# Fitting a helical minibinder to an anti-sigma factor antagonist

Let me begin with a threonine. It sat at the end of a helix in our target, the anti-sigma factor antagonist of Arsenicicoccus piscis, offering its backbone to a tryptophan on a 73-residue, two-helix minibinder. Every structure and outcome here came from a prediction model, and real binding may differ.

The target: MKLQITTADHEHLAVLAVTGEIDIATSTQLRQAIDEVVRAGAIDVVLDLRQVTFMDSSGLSVVVGRLKMLRRVDGRLSVVGADAKIRRIFEVTGLDQVVPLYDTVEEVPELGGHRPAPASRAGRDAGLIVEP

The starting binder: DDDDDWEIEAMLYLMEWLKDVWRELKKILKKAKKKGKKKAAKRIREKFEFLKEFLKDAKKKFKKVLKKRKKRR

The two are predicted to dock like this:
């Protein structure tokens, strides 16, 4: 399956709507799409994963690497619309602590106006989360 | 440098992150077993198995990236 990525502005958010599977064959395409919006000046990036059906370690390495890059410029990376399978990957790996997960783009708070919400208490009881 | 440098950096960071999660999960499993919490221990073991497979996958792909870099050098 090919990966399809479309970009759109939603207020001050750069939203990348991703369709397909994110794996070793497609992960470079995702990285390049993120780098393109950042090069154009975006510092508040959202990955819309509603139509993503699979993600592996190559996909997660892109997410982590681009998060690290965005943090150097006081930006952020958020995820919306991940289904239960994809959400579980973030939760089990603990990456939901540093990449906020929302259901919709409208739920993403303004950058700088709100601090990111801490991970849920249920996740903390499972022991994958260390309080700041 | 080139695309290989970003791959190495990103995969190293991911693997270090996953190893830290593994260590924390191990501590929590020991506590759950000590307190006799069977349901919690089962859920934690399932997370172990998922994380174990994910870490194996990350290590495999990292070795592939290192082999490409040595060959291209």
């Amino acid at each position: 399956m090919k990966l399809q990525i479309t970009t759109a502005d939603h207020e001050h958010l750069a939203v990348l709507a991703v369709t397909g599977e994110i794996d070793i064959a497609t992960s470079t395409q995702l990285r390049q799409a993120i780098d393109e919006v950042v090069r154009a000046g975006a510092i508040d990036v959202v990955l819309d994963l509603r139509q993503v059906t699979f993600m592996d370690s190559s996909g997660l390495s892109v997410v982590v690497g681009r998060l690290k890059m965005l943090r150097r410029v006081d930006g952020r990376l958020s995820v919306v619309g991940a289904d239960a399978k994809i959400r579980r990957i973030f939760e089990v790996t603990g990456l939901d602590q540093v990449v906020p997960l929302y259901d919709t783009v409208e739920e993403v708070p303004e950058l700088g106006g709100h601090r990111p919400a801490p991970a849920s208490r249920a996740g903390r009881d499972a022991g994958l989360i260390v309080e700041p | 440098d080139d695309d290989d440098d970003w791959e190495i950096e990103a995969m190293l960071y991911l693997m270090e992150w996953l190893k830290d999660v593994w260590r924390e999960l191990k501590k929590i499993l020991k506590k759950a077993k000590k307190k006799g919490k069977k349901k919690a221990a089962k859920r934690i073991r399932e997370k172990f198995e998922f994380l174990k497979e994910f870490l194996k996958d990350a290590k495999k792909k990292f070795k592939k990236v290192l082999k490409k870099r040595k060959k291209r050098r």

That threonine was the target's Thr93, and its partner was the binder's Trp17. Each variant changed binder residues in the running best, and its changes were carried forward only where I say so.

## Ile28→Leu/Lys47→Phe

The binder with Ile28→Leu/Lys47→Phe was predicted to underperform the starting design badly. Ile28 had made no lasting contact, while Lys47 had rested against target Leu128. The model could not place this variant reliably, leaving the cause open.

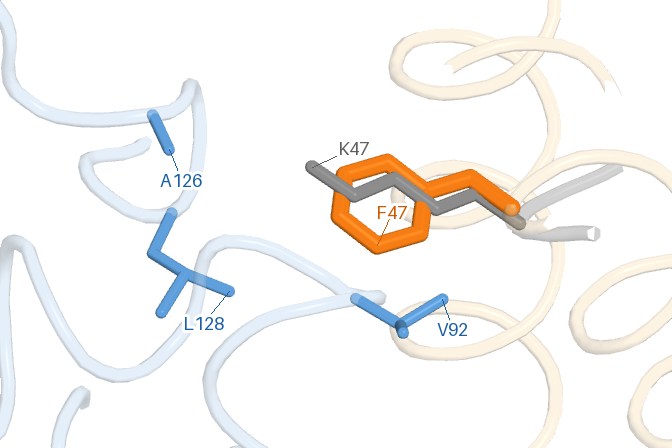
Lys47→Phe near target Val92, Ala126 and Leu128, with the old side chain gray, the new one orange and the target blue. The close-ups each come from a single predicted structure, whose polar contacts are dashed; some don't hold up in repeat predictions, and the text doesn't count them.

## Leu18→Gln/Lys61→His

Leu18→Gln/Lys61→His sharply weakened predicted binding. Leu18 had touched target Thr93, and Lys61 had lain against target Ile24 while pairing with Asp56. No reliable pose emerged, but histidine, shorter and mostly neutral, would be a poor substitute in that salt bridge.

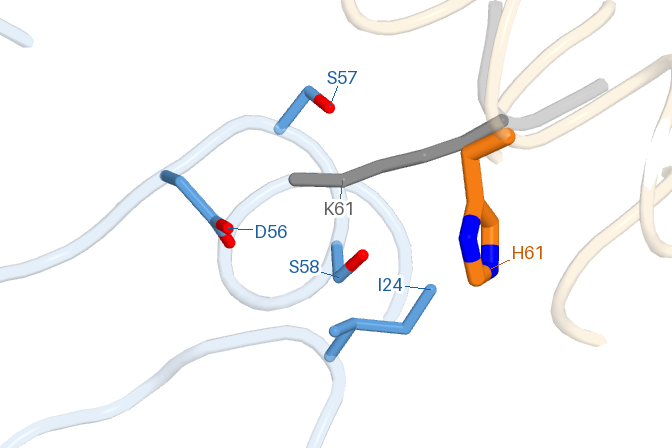
Lys61→His near target Ile24, Asp56, Ser57 and Ser58.

## Ala10→Ser/Val21→Arg

With Ala10→Ser/Val21→Arg, binding was expected to be far better, and this became the running best. Serine simply kept alanine's contact with target Ser61. But look at position 21. Valine had only grazed the target, whereas arginine lay along its Thr93 and Gly94 and hydrogen-bonded to the backbone of Glu91 and Val92. Free carbonyls at a helix end suit a positive hydrogen-bond donor, a plausible explanation, though neither change was tested alone.

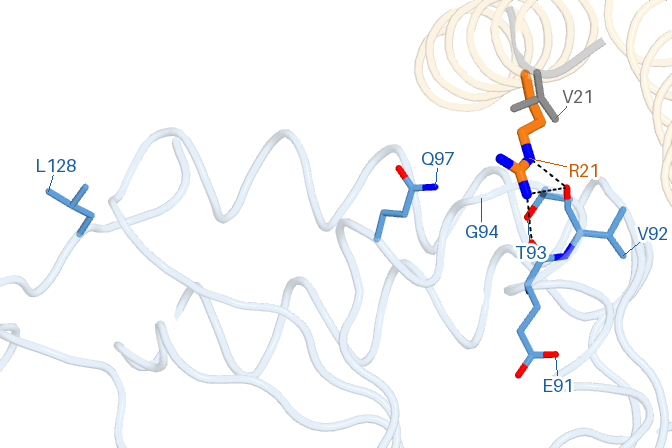
Val21→Arg beside target Glu91, Val92, Thr93 and Gly94.

## Trp17→Thr/Arg21→Asn

Per the model, Trp17→Thr/Arg21→Asn severely impaired recognition. Besides its hydrogen bond, Trp17 had covered target Gly94, Leu95 and Val98. The complex became uncertain, perhaps because both replacements were too short to reach the target backbone.

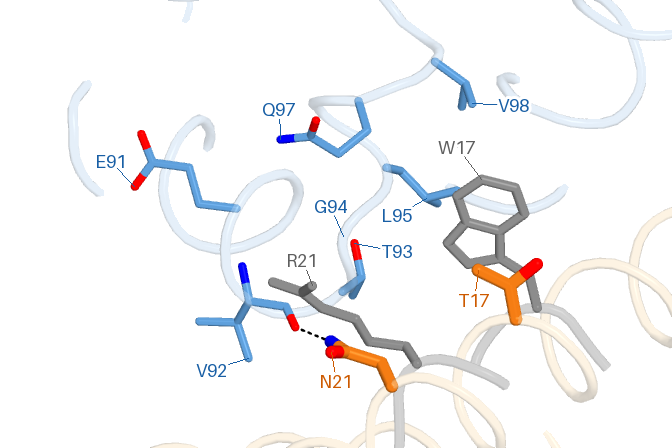
Trp17→Thr/Arg21→Asn near target Glu91 through Leu95.

## Leu25→Trp/Phe50→Tyr

The affinity prediction for Leu25→Trp/Phe50→Tyr came back lower. Tryptophan, like leucine, only brushed target Val92. Tyr50 stayed against target Arg88 and Val92 but left Ile89, while binder Leu51 picked up Val92. These small shifts offered no clear explanation.

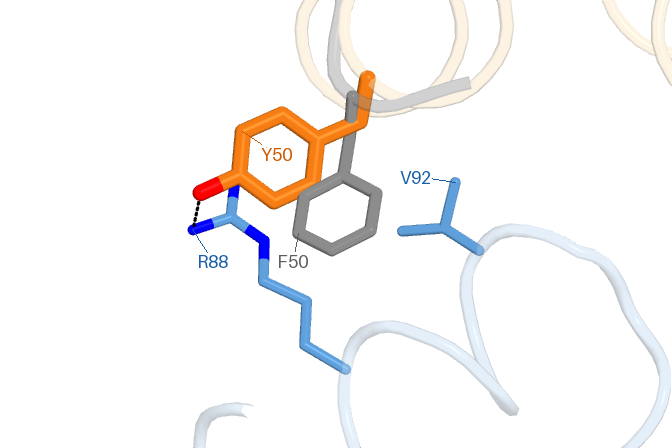
Phe50→Tyr beside target Arg88 and Val92.

## Met11→Leu/Lys61→Trp

Met11→Leu/Lys61→Trp made a much weaker predicted binder. Leu11 drew back from target Ser61. Trp61 touched target Ile24 and Ser58 but gave up the Asp56 salt bridge. Binder Asp57 also lost its bond to the target's Ser57 backbone, and binder Lys64 left Ile24. Bulk apparently could not replace charge here.

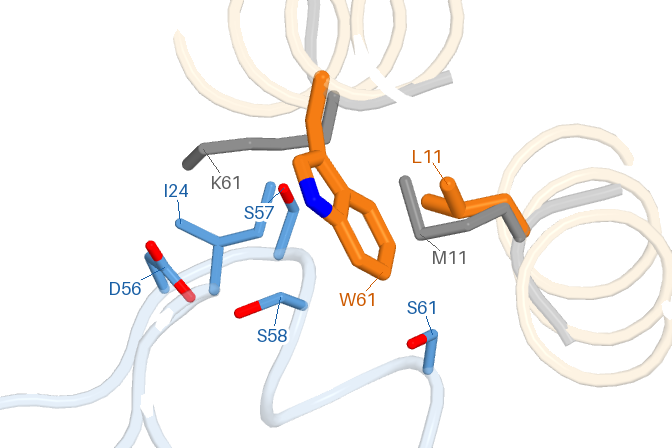
Met11→Leu/Lys61→Trp near target Ile24, Asp56, Ser58 and Ser61.

## Asp1→Asn/Leu51→Arg

The binder with Asp1→Asn/Leu51→Arg fell far below the running best in the predictions. Position 1 stayed out of contact. Arg51 kept leucine's contact with target Thr93 and bonded to the Val92 and Thr93 backbone, but binder Arg21 lost its own backbone bonds, and binder Met11 left target Ser61. The arginines may have competed for one helix end.

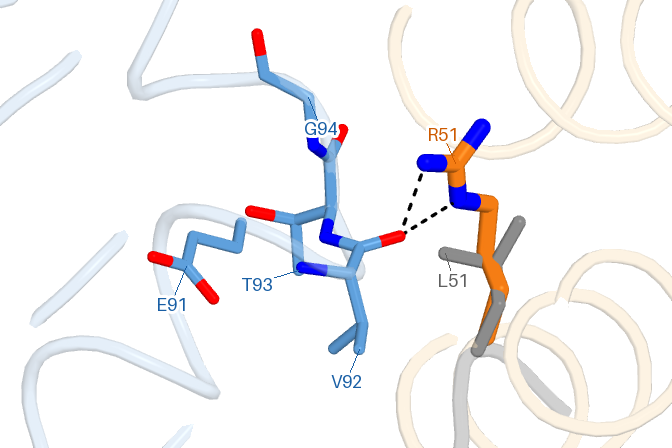
Leu51→Arg beside target Glu91 through Gly94.

## Glu16→Asp/Asp20→Ala

Glu16→Asp/Asp20→Ala had essentially no effect on predicted binding. Neither position held a lasting contact before or after, which probably explained the tolerance.

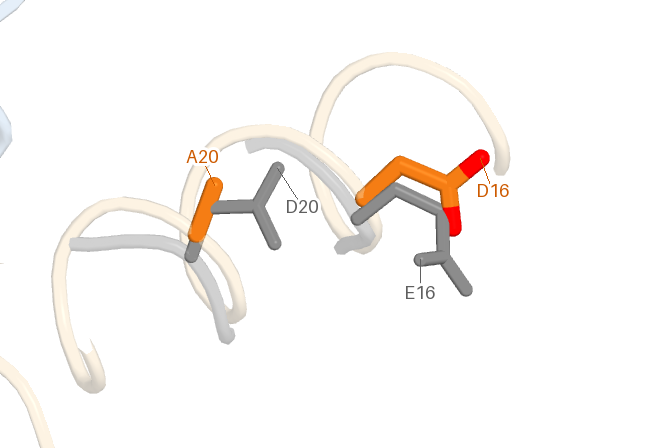
Glu16→Asp/Asp20→Ala, with no target residue close enough to draw.

## Ser10→Met/Phe54→Tyr

With Ser10→Met/Phe54→Tyr, binding was expected to be poorer. Met10 reached beyond target Ser61 to Val62 and Gly65. Tyr54 kept phenylalanine's contacts with target Asp56, Ser57, Leu60 and Ile89, adding a hydrogen bond to the Met55 backbone. So contacts grew, and they did not account for the decline.

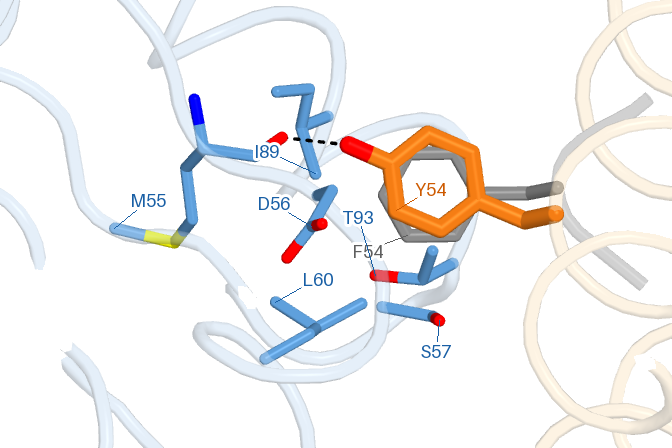
Phe54→Tyr among target Met55, Asp56, Ser57, Leu60 and Ile89.

## Leu14→Met/Glu46→Ala

Per the model, Leu14→Met/Glu46→Ala left recognition about intact. Methionine preserved leucine's contacts with target Ser57, Leu60 and Ser61 and added Val64, though binder Met11 slipped off Ser61. Position 46 skimmed target Arg88 either way. Another flexible hydrophobic side chain seemed acceptable at 14.

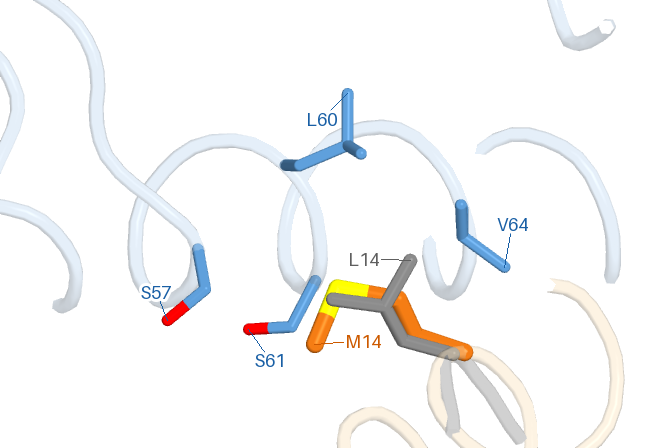
Leu14→Met against target Ser57, Leu60, Ser61 and Val64.

## Trp17→Asp/Glu46→Asp

The affinity prediction for Trp17→Asp/Glu46→Asp dropped steeply. Position 46 remained marginal, and binder Phe54 gained target Thr93. Asp17, however, lost the backbone bond and scarcely reached target Val64 and Leu95. A small charged group presumably made a poor cover for that nonpolar patch.

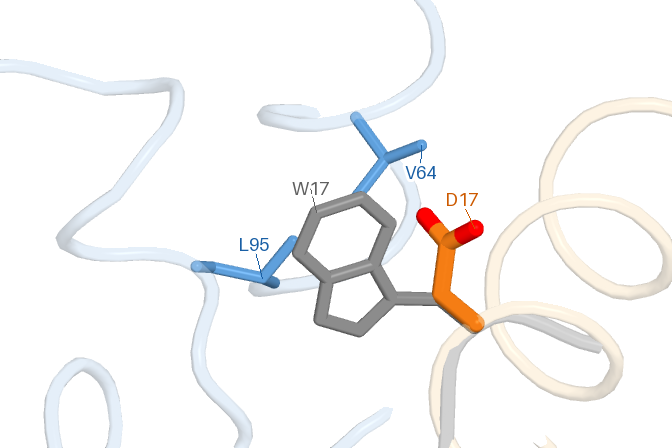
Trp17→Asp near target Val64 and Leu95.

## Leu51→Arg/Phe54→Leu

Leu51→Arg/Phe54→Leu gave a far weaker binder in the model, with no dependable pose. Leu51 had touched target Thr93, and Phe54 had spanned target Leu60 and Ile89. Since arginine at 51 had already accompanied a large loss, we could not single out the missing ring.

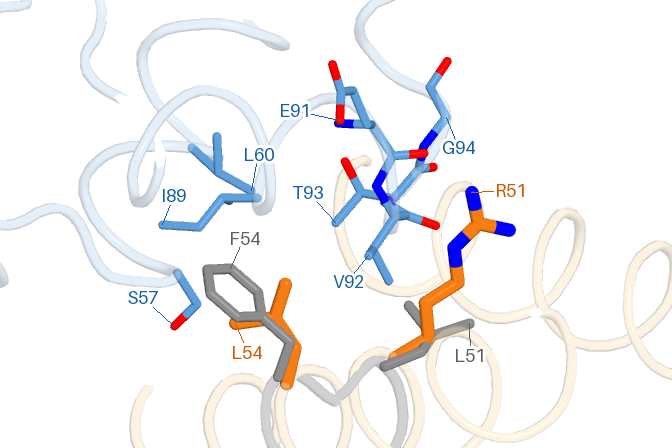
Leu51→Arg/Phe54→Leu near target Leu60, Ile89 and Thr93.

## Trp17→Tyr/Asp57→Phe

The binder with Trp17→Tyr/Asp57→Phe was predicted to trail the running best by a wide margin, and its placement was uncertain. Tyrosine lacked the indole nitrogen that presumably bonded to target Thr93. Asp57, though close to the like-charged target Asp56, had made hydrogen bonds to target Ser57 that a phenyl ring could not. Either loss might have mattered.

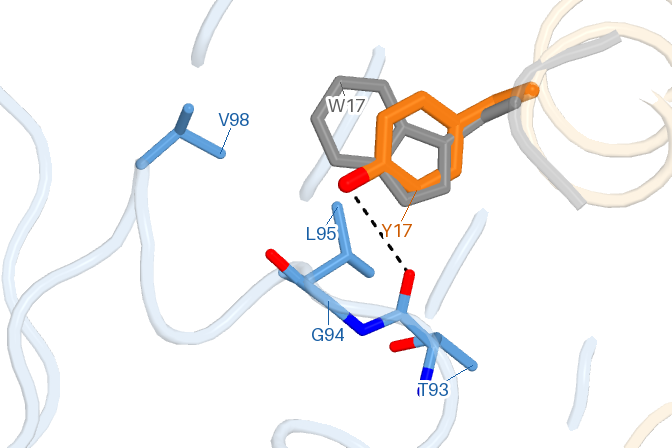
Trp17→Tyr near target Thr93, Gly94, Leu95 and Val98.

## Tyr13→Asp/Phe50→Glu

Tyr13→Asp/Phe50→Glu improved predicted binding and became the running best. Tyr13 had leaned on target Val64 and Lys68, and Asp13 now formed a salt bridge with that lysine. Glu50 gave up target Ile89, kept Val92 and paired with Arg88.

Further salt bridges joined binder Glu9 to target Lys68 and binder Lys47 to target Glu91, while Lys47 left Val92 and binder Leu51 left Thr93. Together, the results suggested that these charged edges preferred opposite charges to aromatic rings.

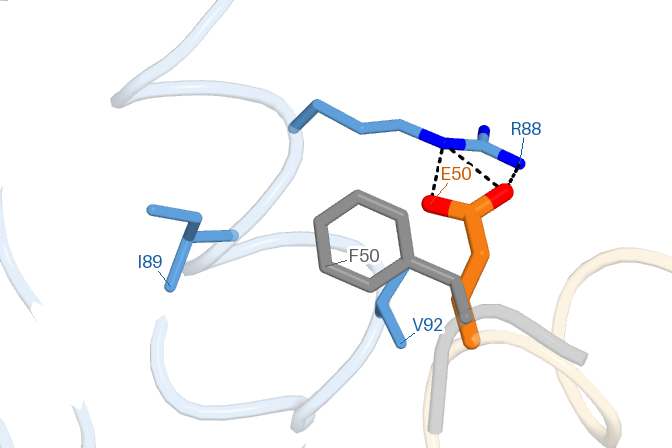
Phe50→Glu beside target Arg88, Ile89 and Val92.

## Arg21→Gly/Ala58→Ile

With Arg21→Gly/Ala58→Ile, binding was expected to be much poorer. Ile58 pressed closer to target Ser57 than alanine had, but Gly21 abandoned arginine's backbone bonds and merely grazed target Arg124. Binder Lys47 bonded to the target's Glu91 backbone instead, and the binder's Glu9 and Met11 lost their contacts. Glycine may also have loosened the helix.

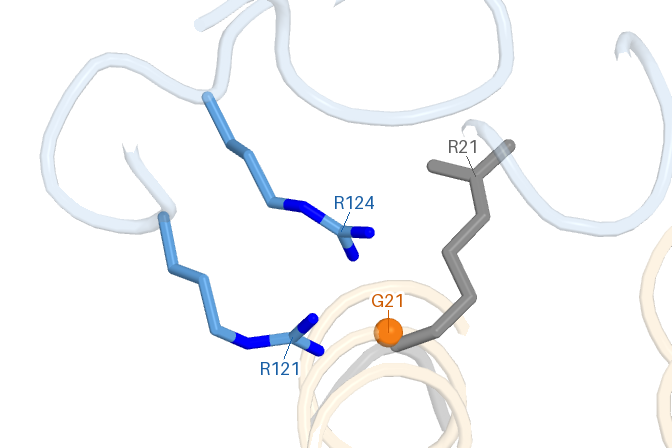
Arg21→Gly near target Arg121 and Arg124.

## Glu7→Asp/Val65→Ile

Per the model, Glu7→Asp/Val65→Ile left recognition much as it was. Position 7 went from brushing target Thr28 to brushing Arg31 as well, and position 65 stayed out of contact. These were conservative changes at the fringe.

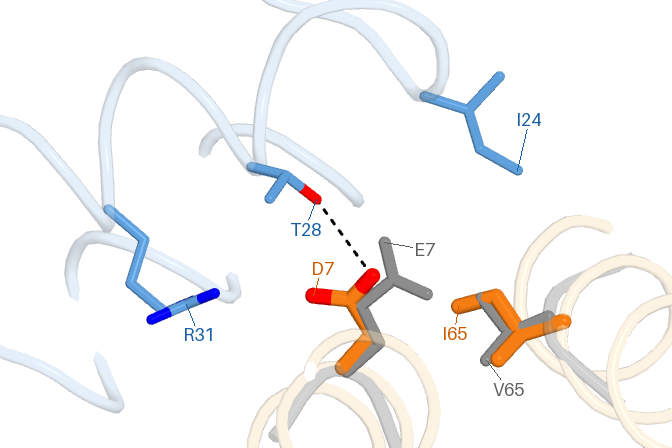
Glu7→Asp/Val65→Ile near target Ile24, Thr28 and Arg31.

## Asp1→Ser/Trp6→Ile

The affinity prediction for Asp1→Ser/Trp6→Ile came back higher, making this the running best. Position 1 remained free, and Ile6 kept tryptophan's contact with target Arg31 while losing Val62. The contacts did not explain the gain.

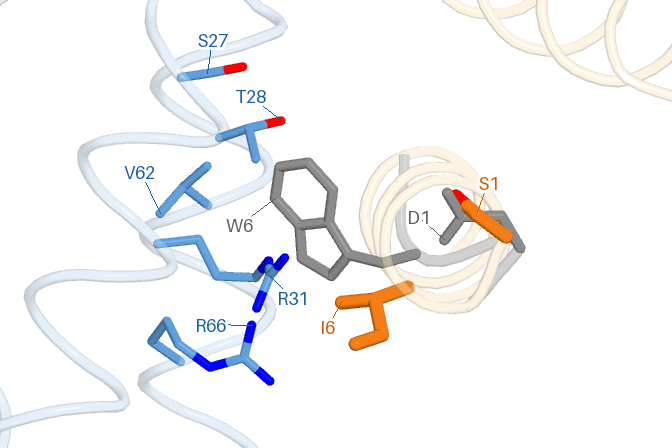
Asp1→Ser/Trp6→Ile near target Thr28, Arg31 and Val62.

## Arg21→Tyr/Glu24→Thr

Arg21→Tyr/Glu24→Thr made a weaker predicted binder. Tyr21 still covered target Thr93 and Gly94 but lacked arginine's backbone bonds, and Thr24 lost glutamate's salt bridge to target Arg124. New contacts, from binder Asp3 to target Thr28 and from binder Lys47 to target Val92 and the Glu91 backbone, apparently did not compensate.

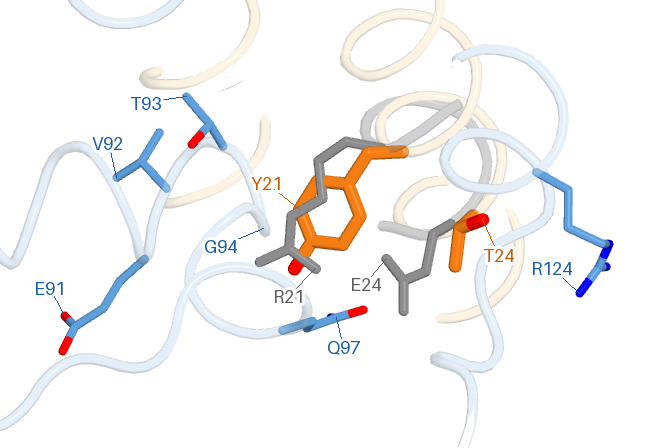
Arg21→Tyr/Glu24→Thr near target Glu91 through Gly94 and Arg124.

## What this target wants

The overall best carried Asp1→Ser/Trp6→Ile/Ala10→Ser/Tyr13→Asp/Val21→Arg/Phe50→Glu. It was predicted to bind far better than the start, with a confidently modelled interface.

The final binder: SDDDDIEIESMLDLMEWLKDRWRELKKILKKAKKKGKKKAAKRIREKFEELKEFLKDAKKKFKKVLKKRKKRR

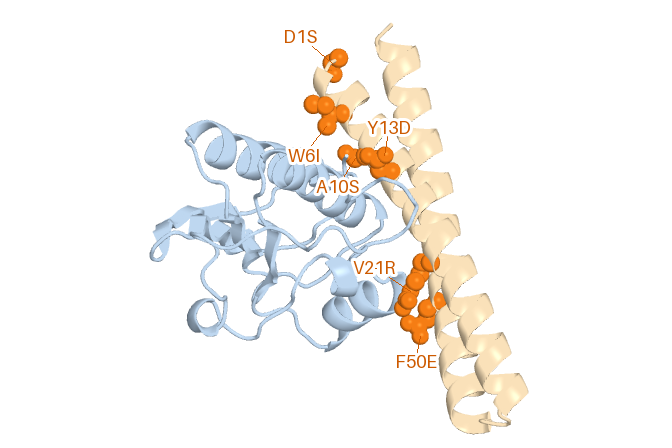
The final complex, target pale blue and binder pale orange, with side chains differing from the start as orange spheres.

So what should you take away? Changes always came in pairs, so each preference is an inference. The predictions favored a hydrophobic center on the binder: leucine or methionine at 14 and phenylalanine at 54 over target Leu60, with Leu18 against target Thr93. They favored Trp17 and Arg21 as long hydrogen-bond donors to the target backbone from Glu91 to Thr93.

Around that center, they favored matched charges. Binder Asp3 met target Arg31, Glu9 and Asp13 met Lys68, Glu24 met Arg124, and Glu50 met Arg88. Binder Lys47 and Lys61 answered target Glu91 and Asp56, while binder Asp57 bonded to target Ser57.

They argued against replacing Trp17, Arg21 or Lys61, against a competing arginine at 51, and against assuming that a bigger side chain or an extra contact would make a better binder.